Reading the interface of a minibinder for a NUDIX protein

The starting design is a 76-residue, three-helix minibinder set against a NUDIX domain-containing protein from Bacillota. Every structure here, and every gain, loss or tie, is a computational estimate rather than a measurement.

Target: MLDKKITDSFVFRQGEPQYISRISRYGARGILLNAKKQVALMYMRNKGLYKLPGGGIDENETKEEAFTREVKEETGYHCHIISYLGSIEEHKLEKNFLHISYCFLAETVGKKGSLHLTKKEKSLGFKHQWFSIDEAIKMMEKSISSCNQYGMLFTLTRDKTILEYYKEEMDRDGDIA

Starting design: MSEVERIFEDYVEAEELLDELQDRVEENYPEGDELGIRLIRILKAGYIALDRFMDALDYDDEEVEARAKKVRKARR

Predicted structure:
């Protein structure tokens, strides 16, 4: 099960890990598969970067409900949660900001429906695109290499970590015959 | 009020005004109307500028969402 603590030292590859105790935000995100077993990434046109679908958990919803809601809003698809992958913590020491992400594996159900992007998201050019798992990881590596922003590097590193975990689990399952 | 609190008060107000103005343009100009298209383009530039302003202040999307949520809740 995924259980990862991402710190400044992990992202910037120097120093000692330092942790934050007070949680600043909870989110839900993950791997959404289509019928061809491709993974969805959200393209942020204004930034030229990719991330996994997901977002913050609202009051009066479970983490599962938040994930399925975000998937529907951002991609137009209903989805079925296959499994809970685990959690990732982002300890953004410079911002004193601890973000907890609950991570899911899911598959699309039925036809694409209407999107419910905010006016901001539409204006910033948010769109989902489908990639093989290997292509998705490469897109995250490319995004990381082109990014200079402290907080965005955490987002990109987090999402790459989730994709790599899923790939390793799928490779392990394929090796067990 | 702290400088950070003022920044996020201003951010939320700007976002709400952009949202309202976009609604009014869509309600009052038919699709394809030349002035309506120009107005939407200006509002899109406004969202982009606001996002870039927060980036320049080193606030990532996650922090912006969390802090803006607190401001919106307090304004209700």
């Amino acid at each position: 099960m995924l259980d990862k603590k991402i710190t400044d030292s992990f992202v910037f590859r120097q120093g000692e890990p330092q942790y934050i105790s007070r949680i600043s935000r909870y989110g839900a995100r993950g791997i959404l598969l289509n019928a061809k077993k491709q993974v969805a990434l959200m393209y942020m046109r204004n930034k030229g970067l990719y991330k996994l679908p997901g977002g913050g958990i609202d009051e009066n919803e479970t983490k599962e409900e938040a994930f399925t809601r975000e998937v529907k809003e951002e991609t137009g698809y209903h989805c079925h949660i296959i499994s809970y992958l685990g959690s990732i913590e982002e300890h953004k020491l410079e911002k004193n900001f601890l973000h907890i992400s609950y991570c899911f594996l899911a598959e699309t159900v039925g036809k694409k429906g209407s999107l419910h992007l905010t006016k901001k998201e539409k204006s910033l050019g948010f769109k989902h695109q489908w990639f093989s798992i290997d292509e998705a990881i490469k897109m995250m590596e490319k995004s990381i290499s082109s990014c200079n922003q402290y907080g965005m590097l955490f987002t990109l590193t987090r999402d790459k970590t989730i994709l790599e975990y899923y790939k390793e689990e799928m490779d392990r399952d394929g090796d067990i015959a | 009020m702290s400088e950070v609190e003022r920044i996020f008060e201003d951010y939320v107000e700007a976002e709400e005004l952009l949202d309202e103005l976009q609604d009014r343009v869509e309600e009052n100009y038919p699709e394809g109307d030349e002035l309506g298209i120009r107005l939407i383009r200006i509002l899109k530039a406004g969202y982009i500028a606001l996002d870039r302003f927060m980036d320049a202040l080193d606030y990532d999307d996650e922090e912006v969402e969390a802090r803006a949520k607190k401001v919106r809740k307090a304004r209700r």

The binder's helix 1 lies by target K119 and K120. Helix 2 runs past target S123, L124, N46 and K47, and the following loop reaches target K92 and K95. Helix 3 rests on target R25, F97 and H99. Each mutant is compared with the working design, the best so far, and substitutions always refer to the binder.

1. Does E65I leave binding unchanged? Prediction: no, binding drops sharply. E65, on helix 3, lies against target R25 and forms a salt bridge with it. Isoleucine has no charge to offer the arginine, and the mutant cannot be placed on the target with confidence. This suggests that the charge pair helps anchor the binder.

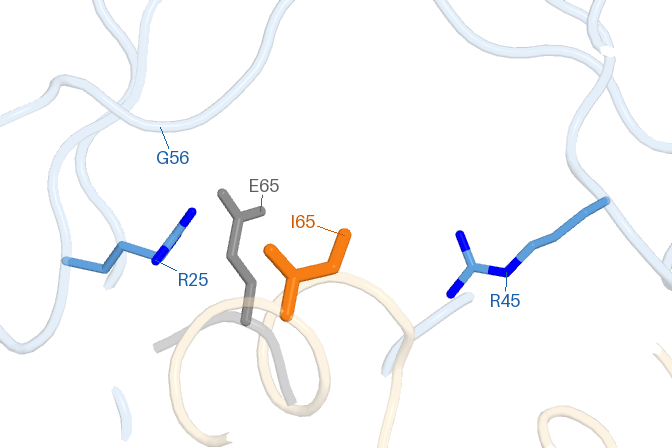
E65I near target R25, R45 and G56, with the old side chain gray, the new one orange and target residues blue. Only one of the repeated predictions is pictured each time, with dashes for its possible hydrogen bonds; the description keeps to bonds found in a majority of the models.

2. Does the Q22W mutant gain or lose affinity? Prediction: it gains. Q22, on helix 1, touches target K119, whereas tryptophan reaches both K119 and K122. Its broad ring probably suits the greasy stems of these lysines. Elsewhere, binder D51 and D61 pair with target K120 and binder I48 meets target S123, while hydrogen bonds to target K120 and N46 disappear. Q22W enters the working design.

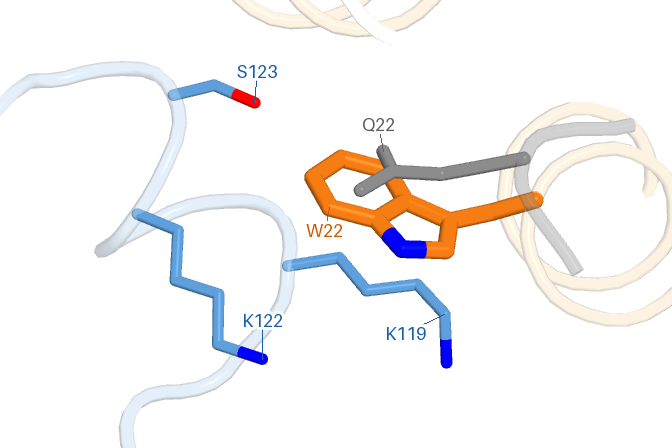
Q22W with target K119, K122 and S123.

3. Does D58S improve binding? Prediction: no, binding is on a par. Loop residue D58 sits near the like-charged target E94 and makes a backbone hydrogen bond with target K95. Serine removes the potential repulsion and keeps the bond, though binder I48 loses touch with target S123. The charge seems to matter little, and D58 stays.

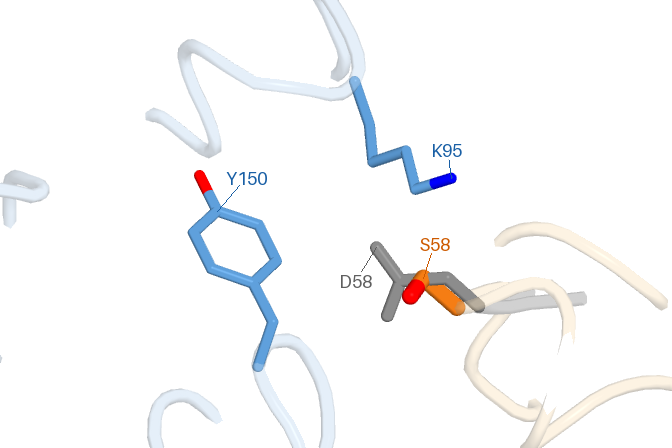
D58S with target K95 and Y150.

4. Imagine a mutant carrying K44N, D60E and E65P. How would its affinity compare? Prediction: much lower. Binder K44 rests on target S123, while D60 and E65 pair with target K92 and R25. No reliable bound arrangement emerges for the mutant. Proline is a likely culprit, since it removes the charge at 65 and disrupts helices, but the three effects cannot be separated.

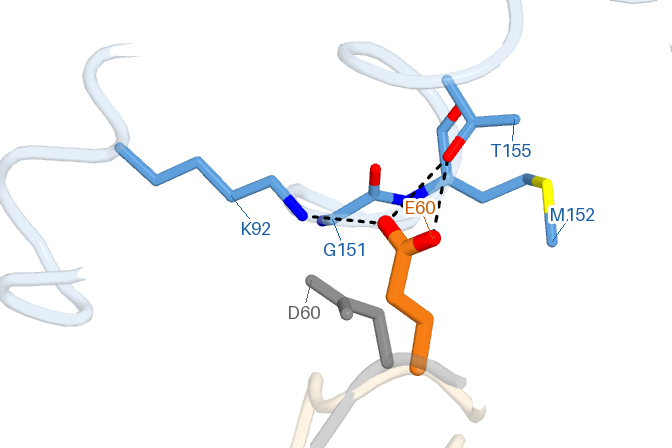
D60E with target K92, G151, M152 and T155.

5. What do K44Q, R52N and D55T together mean for binding? Prediction: improvement. All lie on helix 2. Q44 keeps the contact with target S123. N52 gives up a hydrogen bond to target N46, and T55 gives up a salt bridge to target K47, leaving both only grazing the surface. Binder A66 gains contact with target R25, while D51 loses its pairing with target K120. These contacts do not explain the gain, and no single substitution can claim it. All three join the working design.

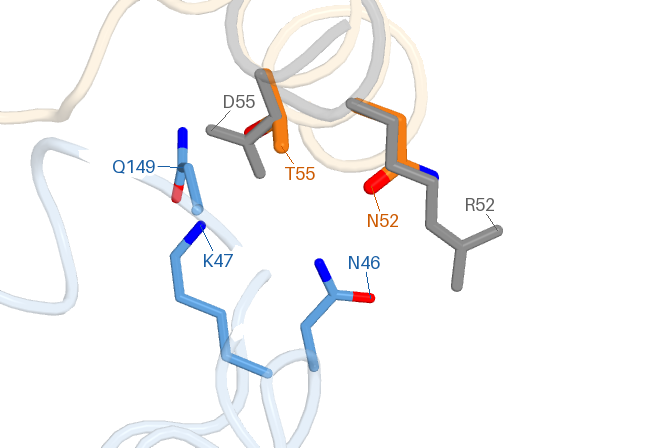
D55T and R52N with target N46, K47 and Q149.

6. Do Q44N, D51E and E62D leave binding unchanged? Prediction: no, binding goes down. N44 adds a hydrogen bond to target S123, and E51 pairs with target K120 as well as K47. On helix 3, the shorter D62 picks up target R25 as a charge partner and touches F97, but loses the salt bridge to R158. That loss may outweigh the additions, though it is not tested alone. The mutant is dropped.

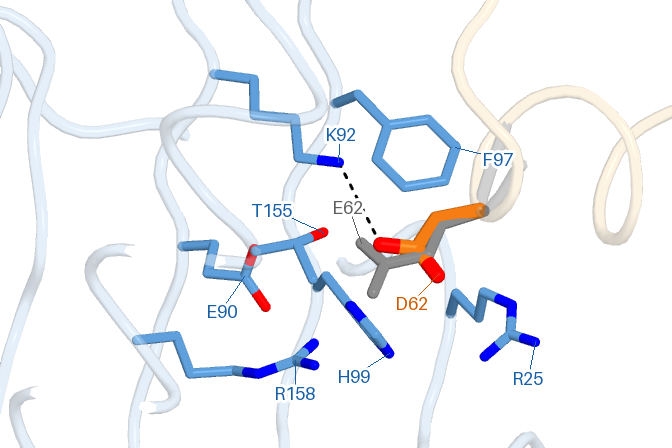
E62D with target R25, K92, H99 and R158.

7. Does the mutant with A14V, E65D and R67Y gain or lose affinity? Prediction: neither, affinity is conserved. Position 14 has no lasting target contact either way. D65 preserves the salt bridge to target R25, and Y67 meets target F97, where arginine had no stable partner. Binder E63 also pairs with target K92. The extra contacts bring no net benefit, and none of the substitutions is kept.

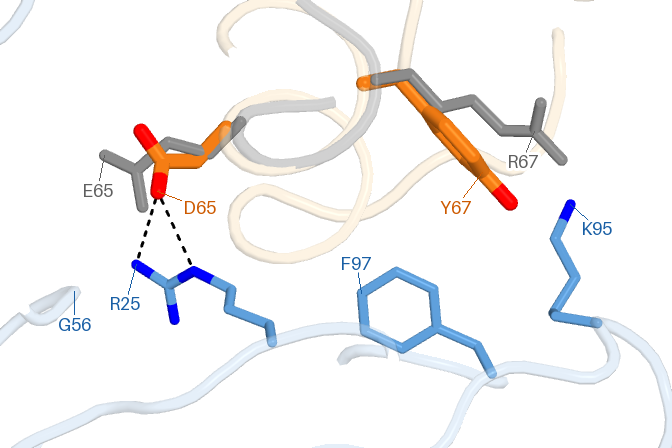
E65D and R67Y with target R25, G56, K95 and F97.

8. Does E15Y improve binding? Prediction: no, binding declines. E15, on helix 1, only brushes target K120. Tyrosine lies against that lysine, while binder A66 loses contact with target R25. A negative charge may serve this lysine-rich patch even without a direct bond, so a ring beside a lysine is no guarantee of a gain. E15 stays.

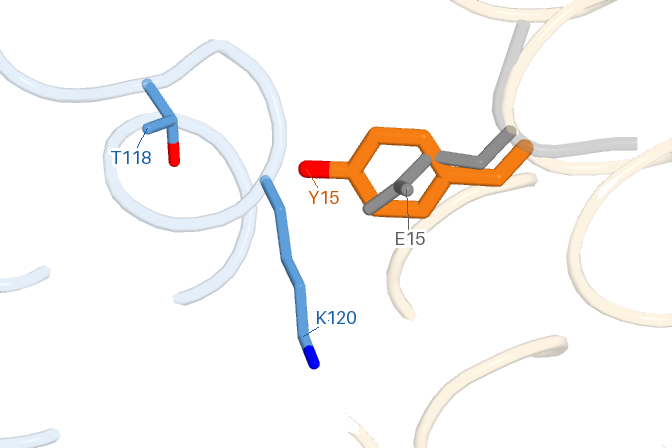
E15Y with target T118 and K120.

9. Suppose the only change is D60S. How would affinity compare? Prediction: it is lower. This loop position still touches target G151, but its salt bridge with target K92 becomes a hydrogen bond. Binder T55 and L57 gain hydrogen bonds, while W22 and I48 lose contact with target K122 and S123. The lysine apparently prefers a charged partner, and D60 is retained.

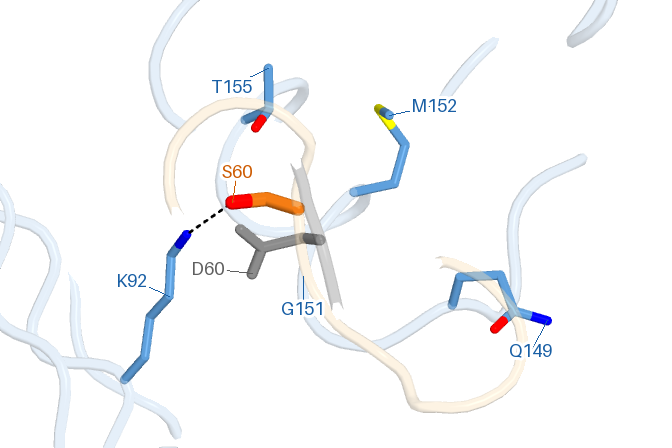
D60S with target K92, G151 and M152.

10. What effect does I48V have on binding? Prediction: none. I48, on helix 2, leans on target S123, while the smaller valine only skims N46, S123 and L124. Binder E62 gains a salt bridge with target R25. The isoleucine contact seems minor, or its loss is offset. The working design keeps I48.

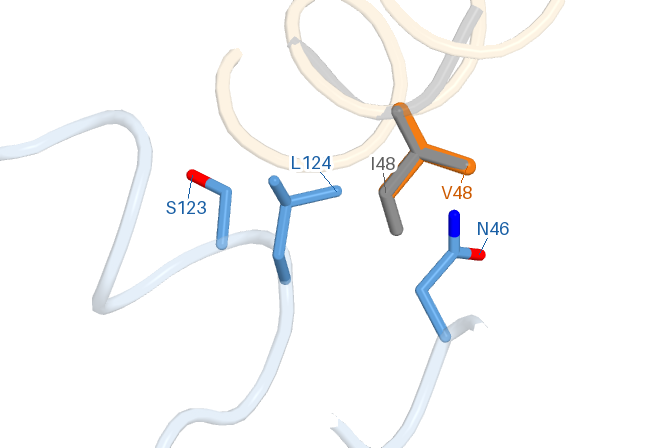
I48V with target N46, S123 and L124.

11. Do D23K, Q44L and T55L leave binding unchanged? Prediction: no, binding falls steeply. K23 loses the salt bridge that aspartate makes with target K119. L44 touches target K122 as well as S123, and L55 remains peripheral. Binder D19, Y47 and D51 lose contact with target K119, K120 and L124, respectively, although new salt bridges form to target K120 and R25. Reversing the charge beside a lysine is a plausible cause, but the leucines may contribute. None is adopted.

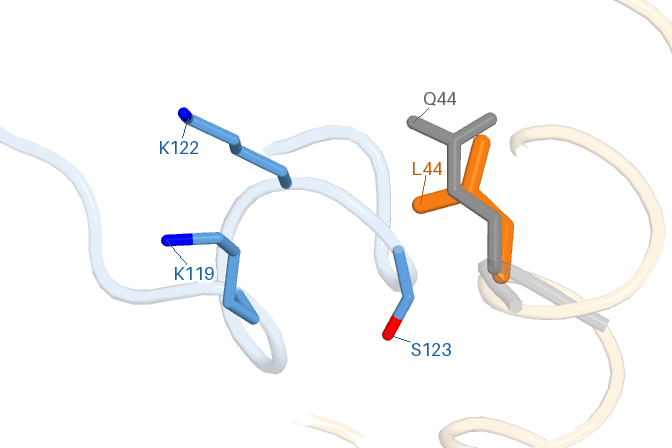
Q44L with target K119, K122 and S123.

12. Does combining D58G, E62N and E65R gain or lose affinity? Prediction: it loses a great deal. In the working design, D58 pairs with target K95, E62 with K92 and R158, and E65 with R25. The mutant removes all three acids and puts an arginine opposite an arginine. Its position on the target becomes uncertain, which fits a need for negative charge here without showing which change matters most.

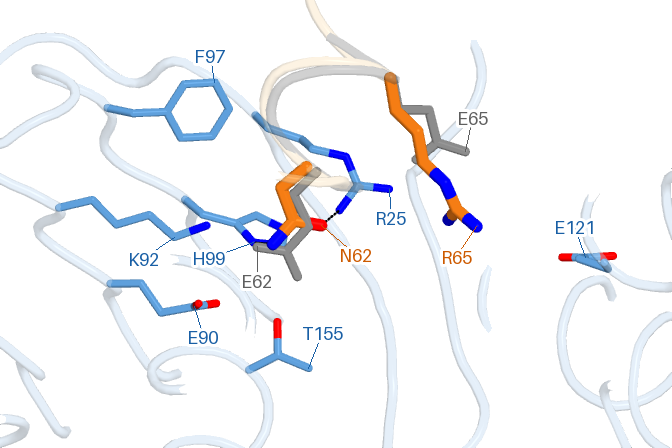
E62N and E65R with target R25, K92, F97 and H99.

13. Does Q44D improve binding? Prediction: no, binding weakens. Aspartate keeps glutamine's contact with target S123 and adds a hydrogen bond, but binder I48 loses its hold on that serine. Asparagine makes the same bond in mutant 6, which also fares worse. A short side chain may fit less well here, although the contacts do not settle the cause. Q44 stays.

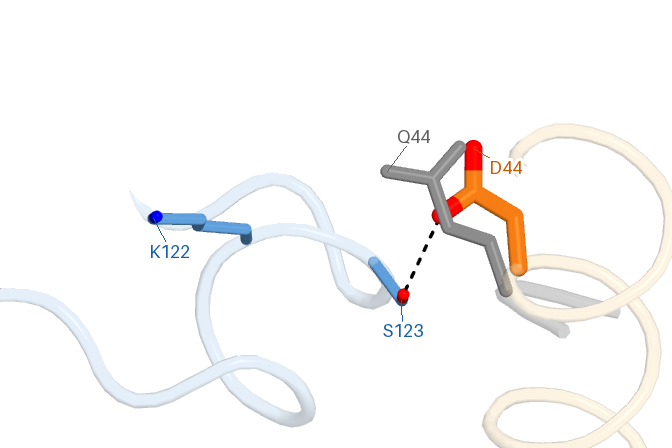
Q44D with target K122 and S123.

14. Picture a mutant with D19E, R41K and Y47V. How would its affinity compare? Prediction: far lower. Y47, on helix 2, spans target K119, K120 and S123, whereas valine touches only S123 and L124. E19 trades contact with target K119 for a salt bridge to K122, and position 41 stays clear of the target. The binder shifts, and W22 and D23 also let go of target K119. Losing the large ring may undo this cluster, though Y47V is not tested alone. The mutant is set aside.

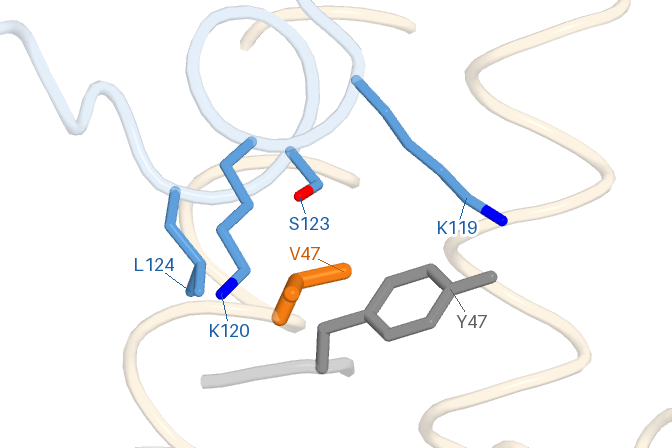
Y47V with target K119, K120, S123 and L124.

15. What is the effect of K73H on binding? Prediction: none. K73, near the end of helix 3, forms a salt bridge with target E59, and histidine makes no lasting contact. A charge pair at the rim, probably exposed to water, seems to add little. K73 remains.

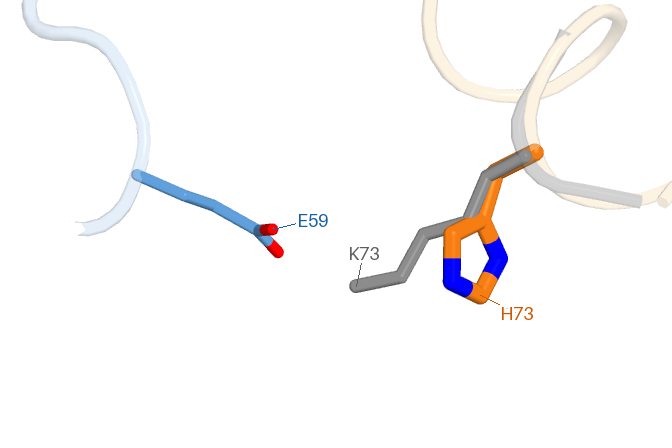
K73H with target E59.

16. Does R67Y alone leave binding unchanged? Prediction: yes, essentially. The arginine on helix 3 has no regular partner, and tyrosine only grazes target K95 and F97. Target K92 exchanges binder E62 for E63 as a salt-bridge partner. As in mutant 7, the ring brings no evident advantage, and it is not kept.

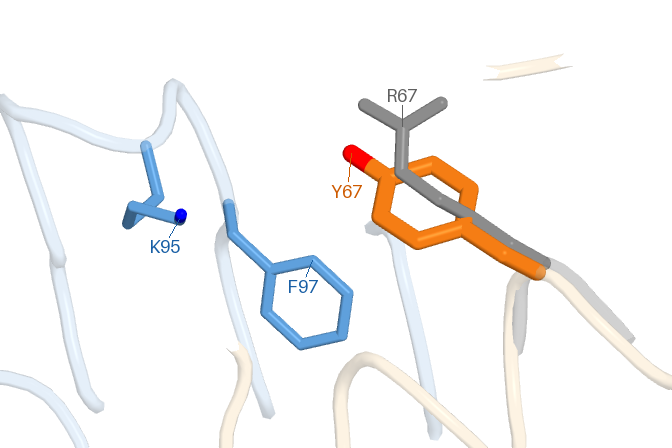
R67Y with target K95 and F97.

17. Does E65D alone gain or lose affinity? Prediction: neither, affinity holds. Aspartate lies against target R25 and keeps the salt bridge. Binder K69 pairs with target D58, while binder A66 loses contact with target R25. Given the outcomes with isoleucine, proline and arginine, charge appears to matter more than length at 65. E65 stays.

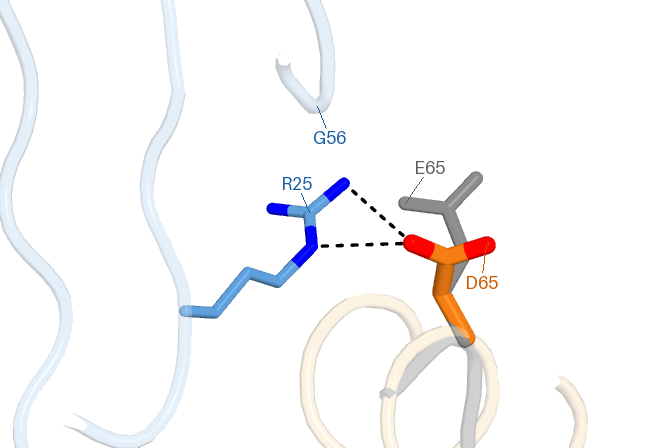
E65D with target R25 and G56.

18. Does Y11W improve binding? Prediction: no, binding declines. Both rings, on helix 1, make only glancing contact with target K120, and binder D58 gains a hydrogen bond to the backbone of target Y150. The contacts leave the decline unexplained, and Y11 is retained.

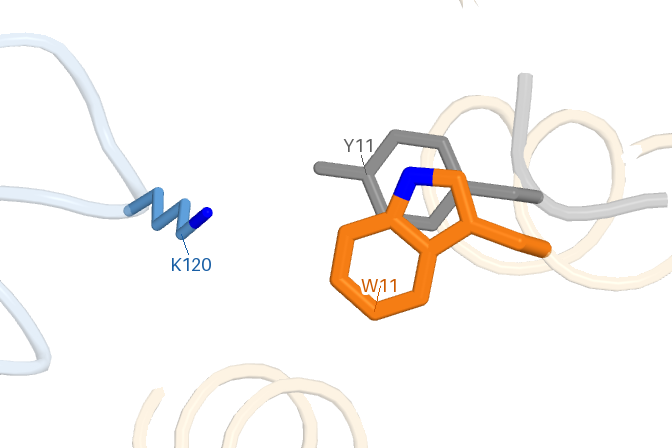
Y11W with target K120.

The best design overall is mutant 5, carrying Q22W, K44Q, R52N and D55T. Its modelled interface is confident, and it is predicted to bind far better than the starting design.

Final design: MSEVERIFEDYVEAEELLDELWDRVEENYPEGDELGIRLIRILQAGYIALDNFMTALDYDDEEVEARAKKVRKARR

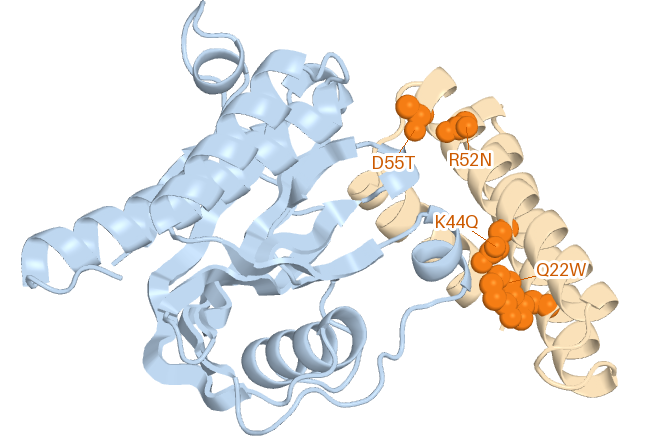
The final complex, with the target pale blue, the binder pale orange and side chains that differ from the start as orange spheres.

What does this target want? The predictions favor acids facing its basic strand residues: glutamate or aspartate at binder position 65 for target R25, and aspartate at 60 for target K92. Grouped substitutions also support, less directly, glutamate at 62 for target R158 and aspartate at 23 for target K119.

Against the target's helical patch from K119 to S123, the predictions favor tryptophan at binder position 22 and, with less certainty, tyrosine at 47. Glutamine at 44, asparagine at 52 and threonine at 55 are favored as a set. Positions 48, 58, 67 and 73 tolerate the single substitutions tried.

The predictions argue against removing the negative charge at 60 or 65, placing positive residues opposite target lysines and arginines, using aspartate at 44, and enlarging 11 or 15. An added contact does not by itself imply better predicted binding.